# Recognizing a helix and a strand edge on a DUF503 protein

The DUF503 domain-containing protein from Natranaerovirga posed a problem of mixed chemistry. Its binding site combined a helix and neighboring strands, with acidic and amide side chains interspersed among hydrophobic ones. An antibody Fv had to cover the nonpolar patches while finding partners for the polar groups it buried. All structures and binding effects described here were computed, not measured.

Target sequence: MFVHYCNFSILIYDSFSLKDKRSVVKSIINKSKQKFNISISELNSLDIQNKADIGIACVGNTSIICEQTIQSFTTFVENNYNIDILRQDCQFAVLKS

Starting Fv: VH: EVQLQQSGAELVRPGASVKLSCTASGFTFTDYYMHWVKQRPEQGLEWIGRIYVGSGETEYDPSFQGKATITADTSSNTAYLELSSLTSEDTAVYYCTRYDSFDPFVMDYWGQGTSVTVSS VL: DIQMTQSPASLSASVGETVTITCRASGNVGRFLAWYQQKQGKSPQLLVYNSKNLQDGVPSRFSGSGSGTQYSLKINSLQPEDFGSYYCQHLIITRPFTFGGGTKLEVK

The predicted pose of the binder on its target:
Amino acid sequence: MFVHYCNFSILIYDSFSLKDKRSVVKSIINKSKQKFNISISELNSLDIQNKADIGIACVGNTSIICEQTIQSFTTFVENNYNIDILRQDCQFAVLKS
Amino acid sequence: EVQLQQSGAELVRPGASVKLSCTASGFTFTDYYMHWVKQRPEQGLEWIGRIYVGSGETEYDPSFQGKATITADTSSNTAYLELSSLTSEDTAVYYCTRYDSFDPFVMDYWGQGTSVTVSS
Amino acid sequence: DIQMTQSPASLSASVGETVTITCRASGNVGRFLAWYQQKQGKSPQLLVYNSKNLQDGVPSRFSGSGSGTQYSLKINSLQPEDFGSYYCQHLIITRPFTFGGGTKLEVK
């Protein structure tokens, strides 16, 4: 069993309040859950109006499936939101059963 | 200090096999993919394939299916490239490179290369 | 498979000039494009990742740009150490990670 988990630090353009930021982050989370088989949540920077830390995790029977899911998520967010990914920190875990 | 130390030059006959090694240090070997890249004389770079060291899962360019076999030994922090049924087209420098899937999904450190010469 | 078409194949320029190398992908590669420098007799070295981000230690005179299928590497005010070969590469998972054909940058 492979688990791929990442922390994305993003800058959100055109966000002028915490309400604006939360609307964008909520949209990213909800749309990504619909498109991808992932667990996703906002982590840190909750009180910063134009930045968000978003954690995602996926599980699969190959590392390639997880890696592809992370790439697809990254492409989706960059193509559909006015944001910049400032940092992406990822790890793999292999859990033997 | 990240380092990838490759094995020495090989002179081999057509039809034989050769196994090249790439020993890693300065990082957690099982957390990374190791890739192999071919460069023929006066030519560009060709991606051969990769292994996720933590599981042994491999992928290959279709043109290297049946030619190349990539393995890894976690006890020695060493990745291997085996080339079979050698021909003159296999004469090249072969690089190992570390693929960072944390950030930014690229080959960030390269070995010094191993020269393989196939001569009759 | 995604093919990478790199141009020009060779380029002559003088120290102090600004040059641009281009790379076209046959399919959308998004941000998953890297640029490498290879000096004569040496291994390739990463210059640019995620199409526009400079690897640590790379001078700011290098810049990457582009998205989708069209990408450029720009070198402002060439220095003597910049001469060599340059390669682009896409990194789309489930496809072979193909390189461009390379650009040899020579002193004029």
């Amino acid at each position: 069993m492979f688990v791929h988990y990442c922390n994305f630090s993003i800058l959100i353009y055109d966000s002028f309040s915490l309400k604006d930021k939360r609307s964008v982050v909520k949209s990213i989370i909800n749309k990504s859950k619909q498109k991808f088989n992932i667990s996703i949540s906002e982590l840190n920077s909750l009180d910063i109006q134009n930045k968000a830390d978003i954690g995602i995790a996926c599980v699969g029977n190959t590392s390639i499936i997880c890696e592809q899911t992370i790439q697809s998520f990254t492409t989706f967010v960059e193509n559909n939101y006015n944001i910049d990914i400032l940092r992406q920190d990822c790890q793999f875990a292999v859990l033997k059963s | 200090e990240v380092q990838l130390q490759q094995s020495g030059a090989e002179l081999v006959r057509p039809g034989a096999s050769v196994k090249l090694s790439c020993t890693a240090s300065g990082f957690t070997f099982t957390d990374y993919y190791m890739h192999w890249v071919k460069q023929r004389p006066e030519q560009g770079l060709e991606w051969i394939g990769r292994i996720y060291v933590g599981s042994g899962e491999t992928e290959y360019d279709p043109s290297f299916q049946g030619k190349a076999t990539i393995t890894a030994d976690t006890s020695s922090n060493t990745a291997y490239l085996e080339l079979s049924s050698l021909t003159s087209e296999d004469t090249a420098v072969y690089y190992c490179t570390r693929y960072d899937s944390f950030d930014p999904f690229v080959m960030d450190y390269w070995g010094q290369g191993t020269s393989v010469t196939v001569s009759s | 498979d995604i093919q990478m078409t790199q141009s020009p194949a060779s380029l002559s320029a003088s120290v102090g000039e600004t040059v641009t190398i281009t790379c076209r992908a046959s399919g959308n590669v998004g941000r998953f494009l890297a640029w490498y420098q290879q000096k004569q007799g040496k291994s390739p070295q990463l210059l640019v990742y995620n199409s526009k981000n400079l690897q640590d230690g790379v001078p700011s005179r290098f810049s990457g740009s582009g998205s989708g299928t069209q990408y450029s590497l720009k070198i402002n005010s060439l220095q003597p150490e910049d001469f060599g070969s340059y390669y682009c590469q896409h990194l789309i998972i489930t496809r072979p990670f193909t390189f461009g054909g390379g650009t040899k940058l020579e002193v004029k």

HC and LC denote the antibody's heavy and light chains, each numbered sequentially. Every variant was built on, and compared with, the best design so far, called the baseline.

## The helical face and its flanks

Relative to the starting baseline, LC L91->G + LC T94->I probably bound worse, according to the prediction. In CDR-L3, the backbone of L91 had hydrogen-bonded to target Q71, while T94 lay against target Q68. The variant could not be placed reliably. Glycine keeps the backbone groups but adds flexibility, so it may have loosened the loop.

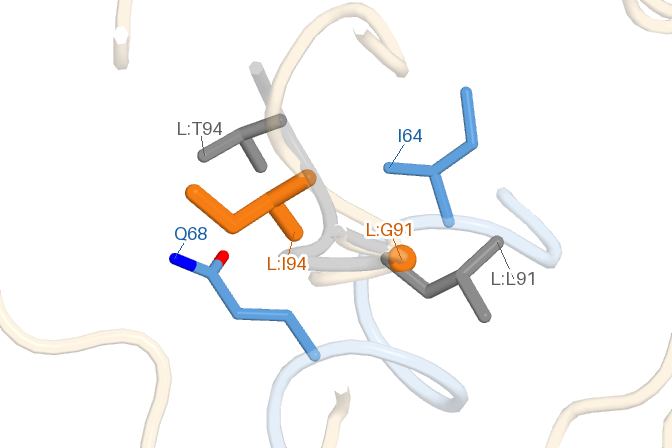
LC L91->G + LC T94->I overlaid on the earlier pose near target I64 and Q68, with old side chains gray, new ones orange and target residues blue. Throughout, dashed lines are the polar contacts of just the one model drawn; some don't hold up in repeat predictions, and the text doesn't count them.

HC Y52->W + HC E57->S + LC R31->Q was evaluated next, and the computed call was unfavorable. In CDR-H2, Y52 had covered target F2, S63, F92 and V94, and E57 had hydrogen-bonded to the target S63 backbone. R31 in CDR-L1 had formed a salt bridge with target E78. No dependable pose emerged, leaving added bulk, shortened reach and lost charge all as possible causes.

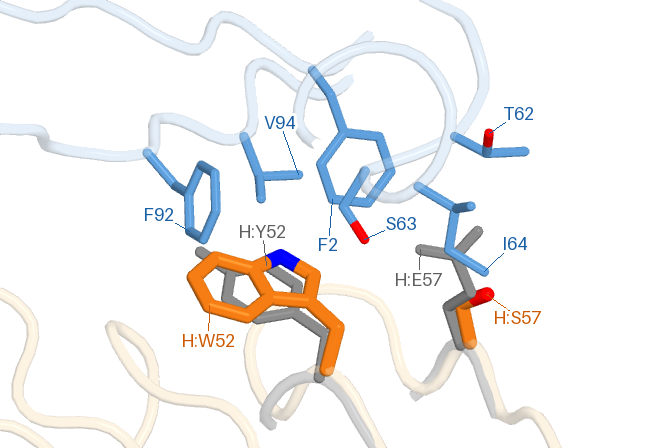
HC Y52->W + HC E57->S superimposed on the earlier pose, with target F2, S63, F92 and V94.

HC D31->T + HC R50->K, when compared with the baseline, produced looser predicted binding. D31 in CDR-H1 had only grazed target F92, whereas R50 in CDR-H2 had paired with target E67. The new arrangement was uncertain. Lysine retains the charge but may not reproduce the reach and hydrogen-bond geometry of arginine.

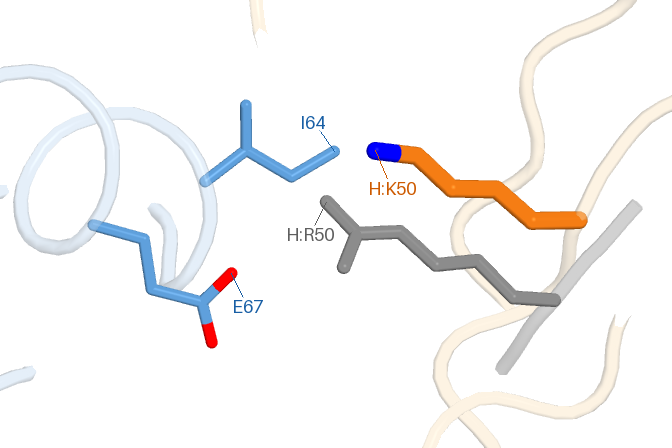
HC R50->K beside target I64 and E67.

HC R50->Y + LC F32->W made modelled binding weaker. It removed the cation facing target E67 and enlarged the CDR-L1 ring that had rested on target Q71 and T74. With no trustworthy pose, an unpaired carboxylate could not be distinguished from crowding on the helix.

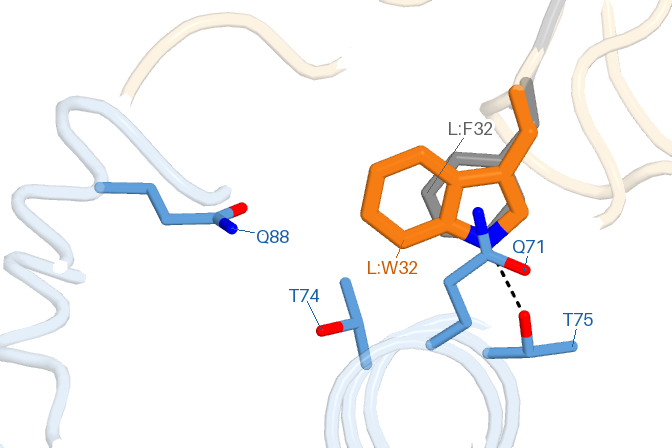
LC F32->W with target Q71, T74, T75 and Q88.

With HC Y99->L + LC L91->S in place, the Fv plausibly bound worse, as computed. Y99 in CDR-H3 had hydrogen-bonded to target E67, which a leucine side chain cannot do. The small serine may also have weakened support for the LC 91 backbone facing target Q71. The model settled on no clear placement.

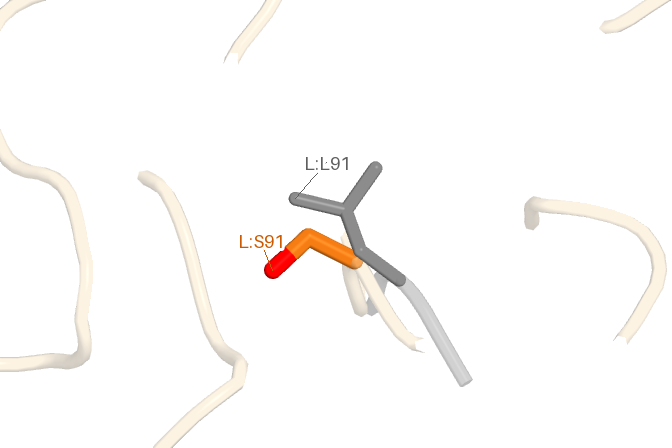
LC L91->S laid onto the earlier pose, with no target residue near enough to be drawn.

Relative to the baseline, LC F32->Y + LC I93->V + LC T94->M was predicted to bind better. Y32 kept the ring contacts with target Q71 and T74 and added hydrogen bonds to target T74 and Q88. In CDR-L3, V93 preserved the packing on target E67, Q68 and Q71 and the backbone bond to Q71. The longer M94 reached target I64 as well as Q68. The added hydroxyl and wider nonpolar coverage could both have helped, and all three mutations entered the baseline.

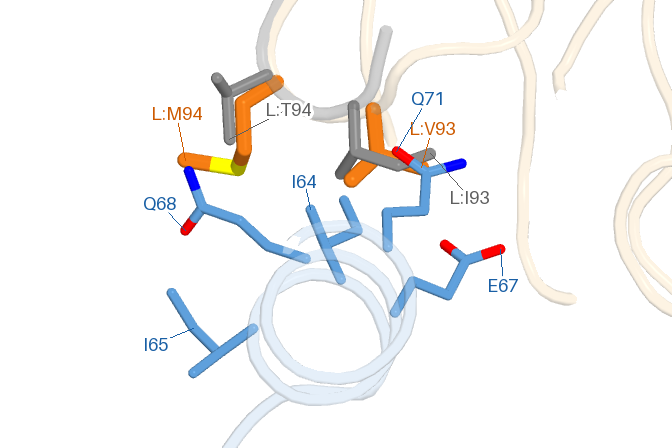
LC I93->V + LC T94->M against target I64, I65, E67, Q68 and Q71.

## The acidic rim and the middle of the helix

LC G30->N + LC R31->Y + LC K52->R drew a neutral call in the prediction. In CDR-L1, G30 had scarcely met target E78, while N30 hydrogen-bonded to target T75. Y31 exchanged the salt bridge to target E78 for hydrogen bonds to E78 and D84. R52 in CDR-L2 kept the bridge to target D84 and added a bond to the I85 backbone. Across the interface, however, HC Y33 lost contacts with target S63, E67 and F92. Gains and losses apparently cancelled, and the baseline stood.

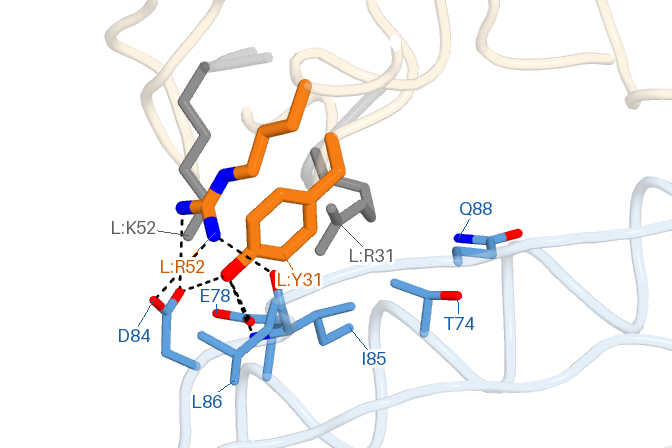
LC R31->Y + LC K52->R near target E78, D84, I85 and Q88.

LC G30->R + LC Y32->R, compared with the baseline, produced much looser computed binding. A long cation replaced the glycine near target E78, and another replaced the ring on target Q71 and T74. The pose became unreliable. Three consecutive arginines may have crowded or repelled one another despite the acidic residue nearby.

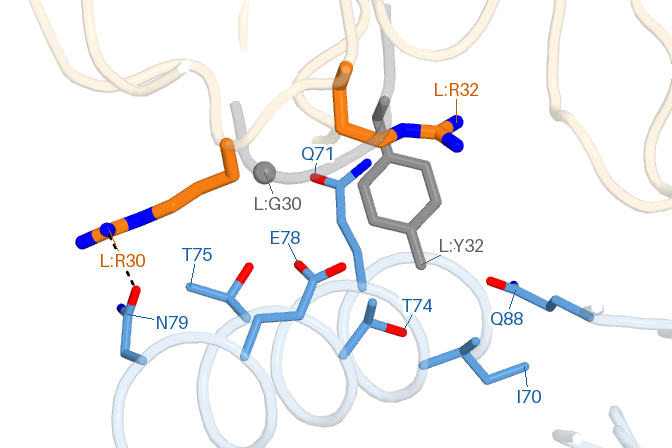
LC G30->R + LC Y32->R with target Q71, T74, T75 and E78.

HC R50->N + LC Y32->Q made predicted binding far weaker. Asparagine, short and neutral, could not recreate the salt bridge to target E67, and glutamine replaced the ring on target Q71 and T74 with a flexible amide. No convincing pose was found. Every replacement of HC R50 had accompanied a setback, though always alongside another mutation.

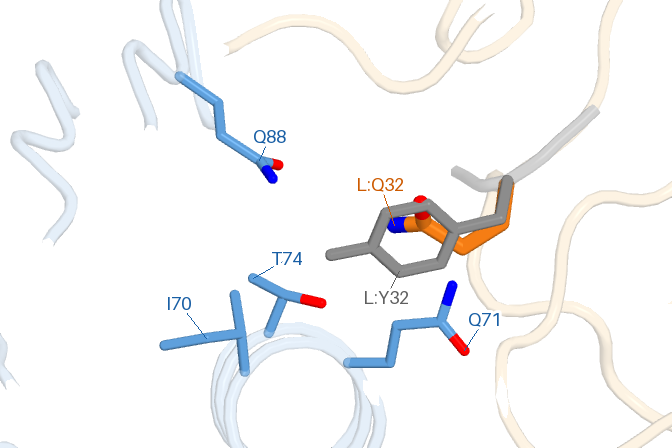
LC Y32->Q overlaid on the earlier pose beside target I70, Q71, T74 and Q88.

## The strand edge and adjoining helix

With HC F102->L + LC V93->I in place, the Fv was expected to bind worse. L102 in CDR-H3 still lay against target Q91 and showed a backbone hydrogen bond to target C90. The restored I93 made the same helix contacts as valine. These local contacts did not explain the decline, although HC Y33 lost target F92 and HC S55 lost target F2, hinting at a shift in seating.

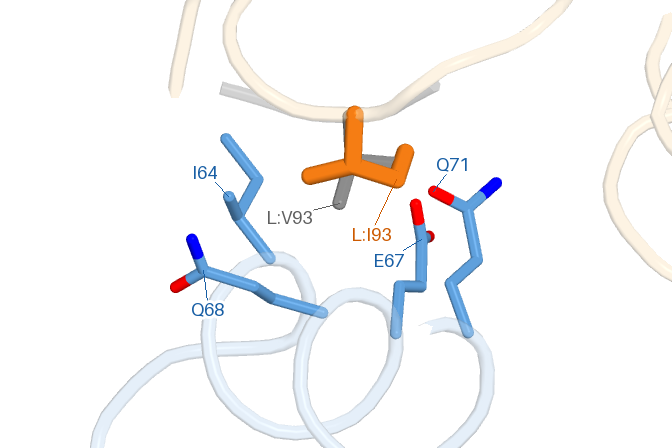
LC V93->I beside target I64, E67, Q68 and Q71.

Against the baseline, HC Y99->N + HC S101->F + LC V93->H probably bound far worse, by the calculation. In CDR-H3, it shortened the side chain bonded to target E67 and enlarged the one touching target F92. It also put a polar ring where valine had fitted against target E67, Q68 and Q71. The complex was too uncertain to assign a cause.

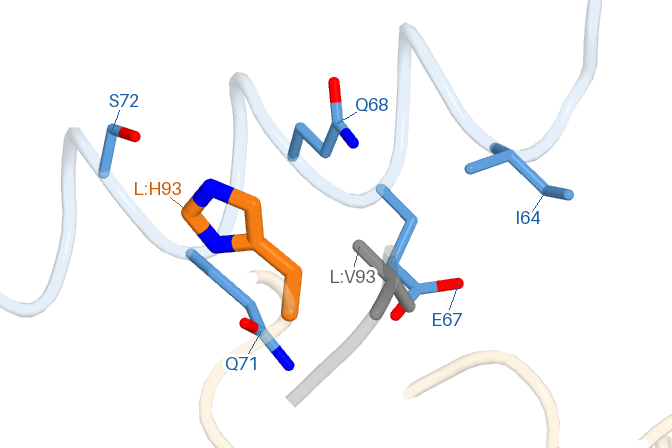
LC V93->H with target I64, E67, Q68, Q71 and S72.

For HC D103->T + LC N53->R, the computed call was favorable. N53 in CDR-L2 had made no lasting contact, but R53 formed a salt bridge with target D84 and a hydrogen bond to the target I85 backbone. D103 in CDR-H3 had only brushed target Q88 and C90, and T103 made no persistent contact. In the starting model, that aspartate had lain near target D89, so its removal may have eased repulsion. HC P104 also gained packing on target Q88, and HC Y52 on target S63. Both mutations were carried forward.

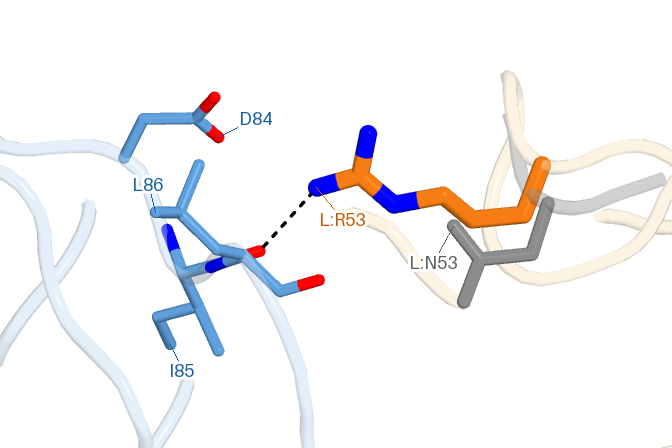
LC N53->R at target D84, I85 and L86.

## The junction of helix and sheet

HC F105->N + LC Y32->S produced looser modelled binding than the baseline. F105 in CDR-H3 had by then been resting on target E67, I70 and Q71, whereas N105 hardly reached E67. S32 traded ring packing and the bond to target T74 for a hydrogen bond to target Q71. HC P104 also lost target Q88. The small polar replacements probably left this surface poorly covered.

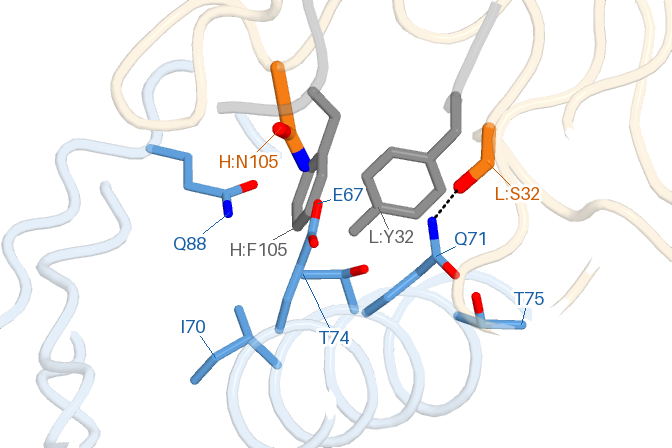
HC F105->N + LC Y32->S with target E67, I70, Q71 and T74.

HC P104->G + LC Y32->P made predicted binding about the same. P104 in CDR-H3 had lain against target Q88 and C90, while glycine only skimmed Q88. P32 retained packing on target Q71 but gave up T74. LC R31 gained a hydrogen bond to target Q88 and lost one to the I85 backbone. The contacts did not readily explain this tolerance, but a tyrosine at LC 32 was evidently not indispensable. The baseline was unchanged.

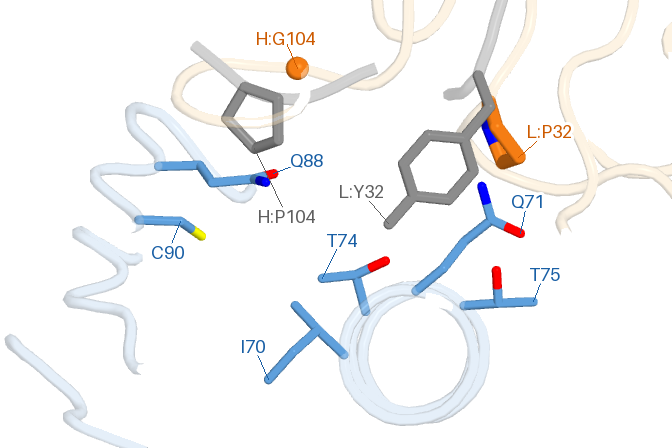
HC P104->G + LC Y32->P near target Q71, T74, Q88 and C90.

## The hydrophobic patch and CDR-H3

With HC Y52->I + HC G54->A in place, the Fv plausibly bound better in the model. The CDR-H2 tyrosine had spanned target F2, S63, F92 and V94, whereas I52 sat against target S63 and I64. A54 reached target F92, where glycine had made no consistent contact. Two compact nonpolar groups may have fitted this patch better than one large ring, even though HC Y33 lost its hydrogen bonds to target S63 and E67. The pair joined the baseline.

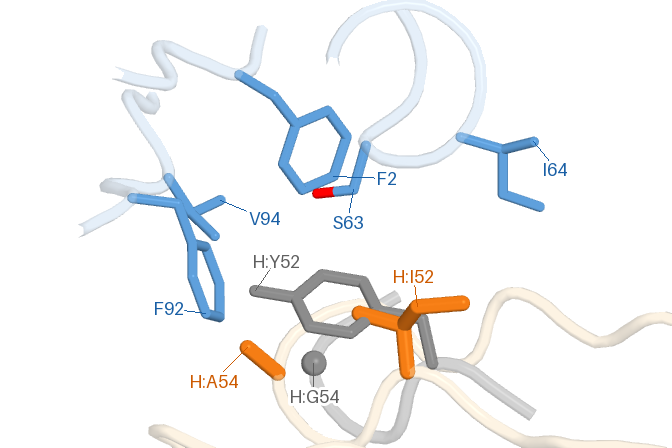
HC Y52->I + HC G54->A with target F2, S63, I64, F92 and V94.

Relative to the baseline, HC E59->F + HC F105->T + LC I92->S was predicted to bind far worse. In CDR-H2, F59 made only glancing contact with target I64, against which glutamate had packed. T105 lost the ring's contacts with target E67, I70 and Q71. S92 in CDR-L3, like isoleucine, remained marginal to target Q71. The salt bridge from HC R50 to target E67 also disappeared, suggesting a disturbance at the center of the site.

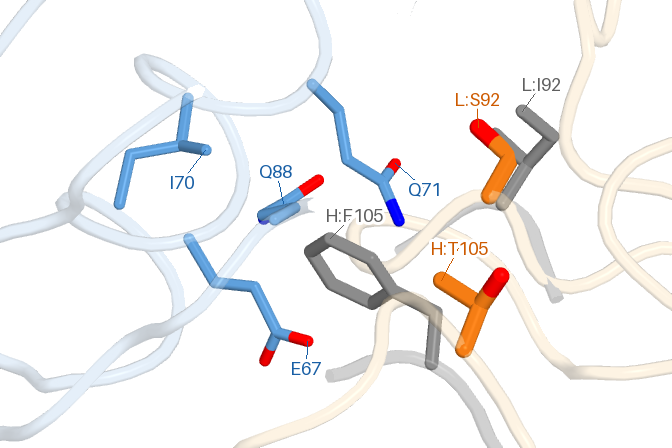
HC F105->T + LC I92->S near target E67, I70, Q71 and Q88.

HC F102->N + LC I92->S received a strongly unfavorable computed call. N102 kept the backbone bond to target C90, but its packing moved from target Q91 to C90. S92 again scarcely met target Q71. Target E67 lost both HC R50 and HC Y99 as partners, which a new hydrogen bond from HC Y33 apparently could not offset. Both variants containing LC I92->S lost that salt bridge, so isoleucine may have supported the loops indirectly.

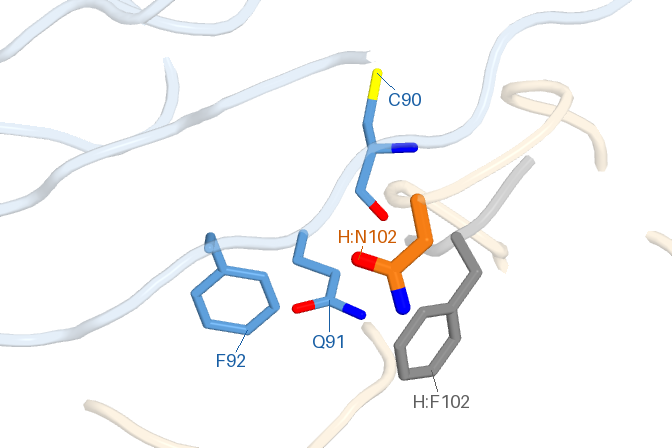
HC F102->N beside target C90, Q91 and F92.

## What the site asked of a binder

The best design combined HC Y52->I + HC G54->A + HC D103->T with LC F32->Y + LC N53->R + LC I93->V + LC T94->M. It was predicted to bind far better than the starting Fv, with a confidently modelled interface.

Final Fv: VH: EVQLQQSGAELVRPGASVKLSCTASGFTFTDYYMHWVKQRPEQGLEWIGRIIVASGETEYDPSFQGKATITADTSSNTAYLELSSLTSEDTAVYYCTRYDSFTPFVMDYWGQGTSVTVSS VL: DIQMTQSPASLSASVGETVTITCRASGNVGRYLAWYQQKQGKSPQLLVYNSKRLQDGVPSRFSGSGSGTQYSLKINSLQPEDFGSYYCQHLIVMRPFTFGGGTKLEVK

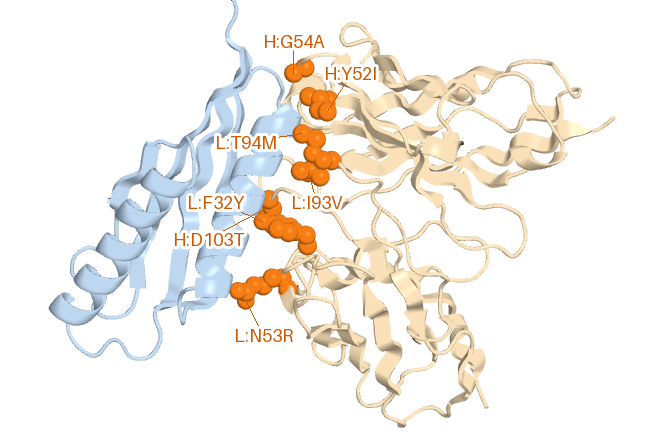
The final complex, with the target pale blue, the Fv pale orange and side chains that differ from the start as orange spheres.

Since mutations always came in groups, the preferences of single positions remained inferences. The predictions favored meeting target E67 with arginine at HC 50 and tyrosine at HC 99, and the acidic rim of target E78 and D84 with cations at LC 31, 52 and 53. Tyrosine at LC 31 was tolerated in one combination.

They also favored phenylalanine at HC 105 over target I70 and at HC 102 against target Q91. Compact nonpolar groups at HC 52 and 54 suited target I64 and F92, while valine at LC 93 and methionine at LC 94 suited the helix around target Q68. LC 32 was served by tyrosine, although proline was tolerated. Backbone bonds from HC 102 to target C90, and from LC 91 and 93 to target Q71, completed the interface.

The predictions argued against stripping target E67 of its partners, replacing the CDR-H3 phenylalanines with small polar residues, shrinking LC 91 or 92, clustering arginines in CDR-L1 and, more tentatively, leaving an acidic side chain near target D89.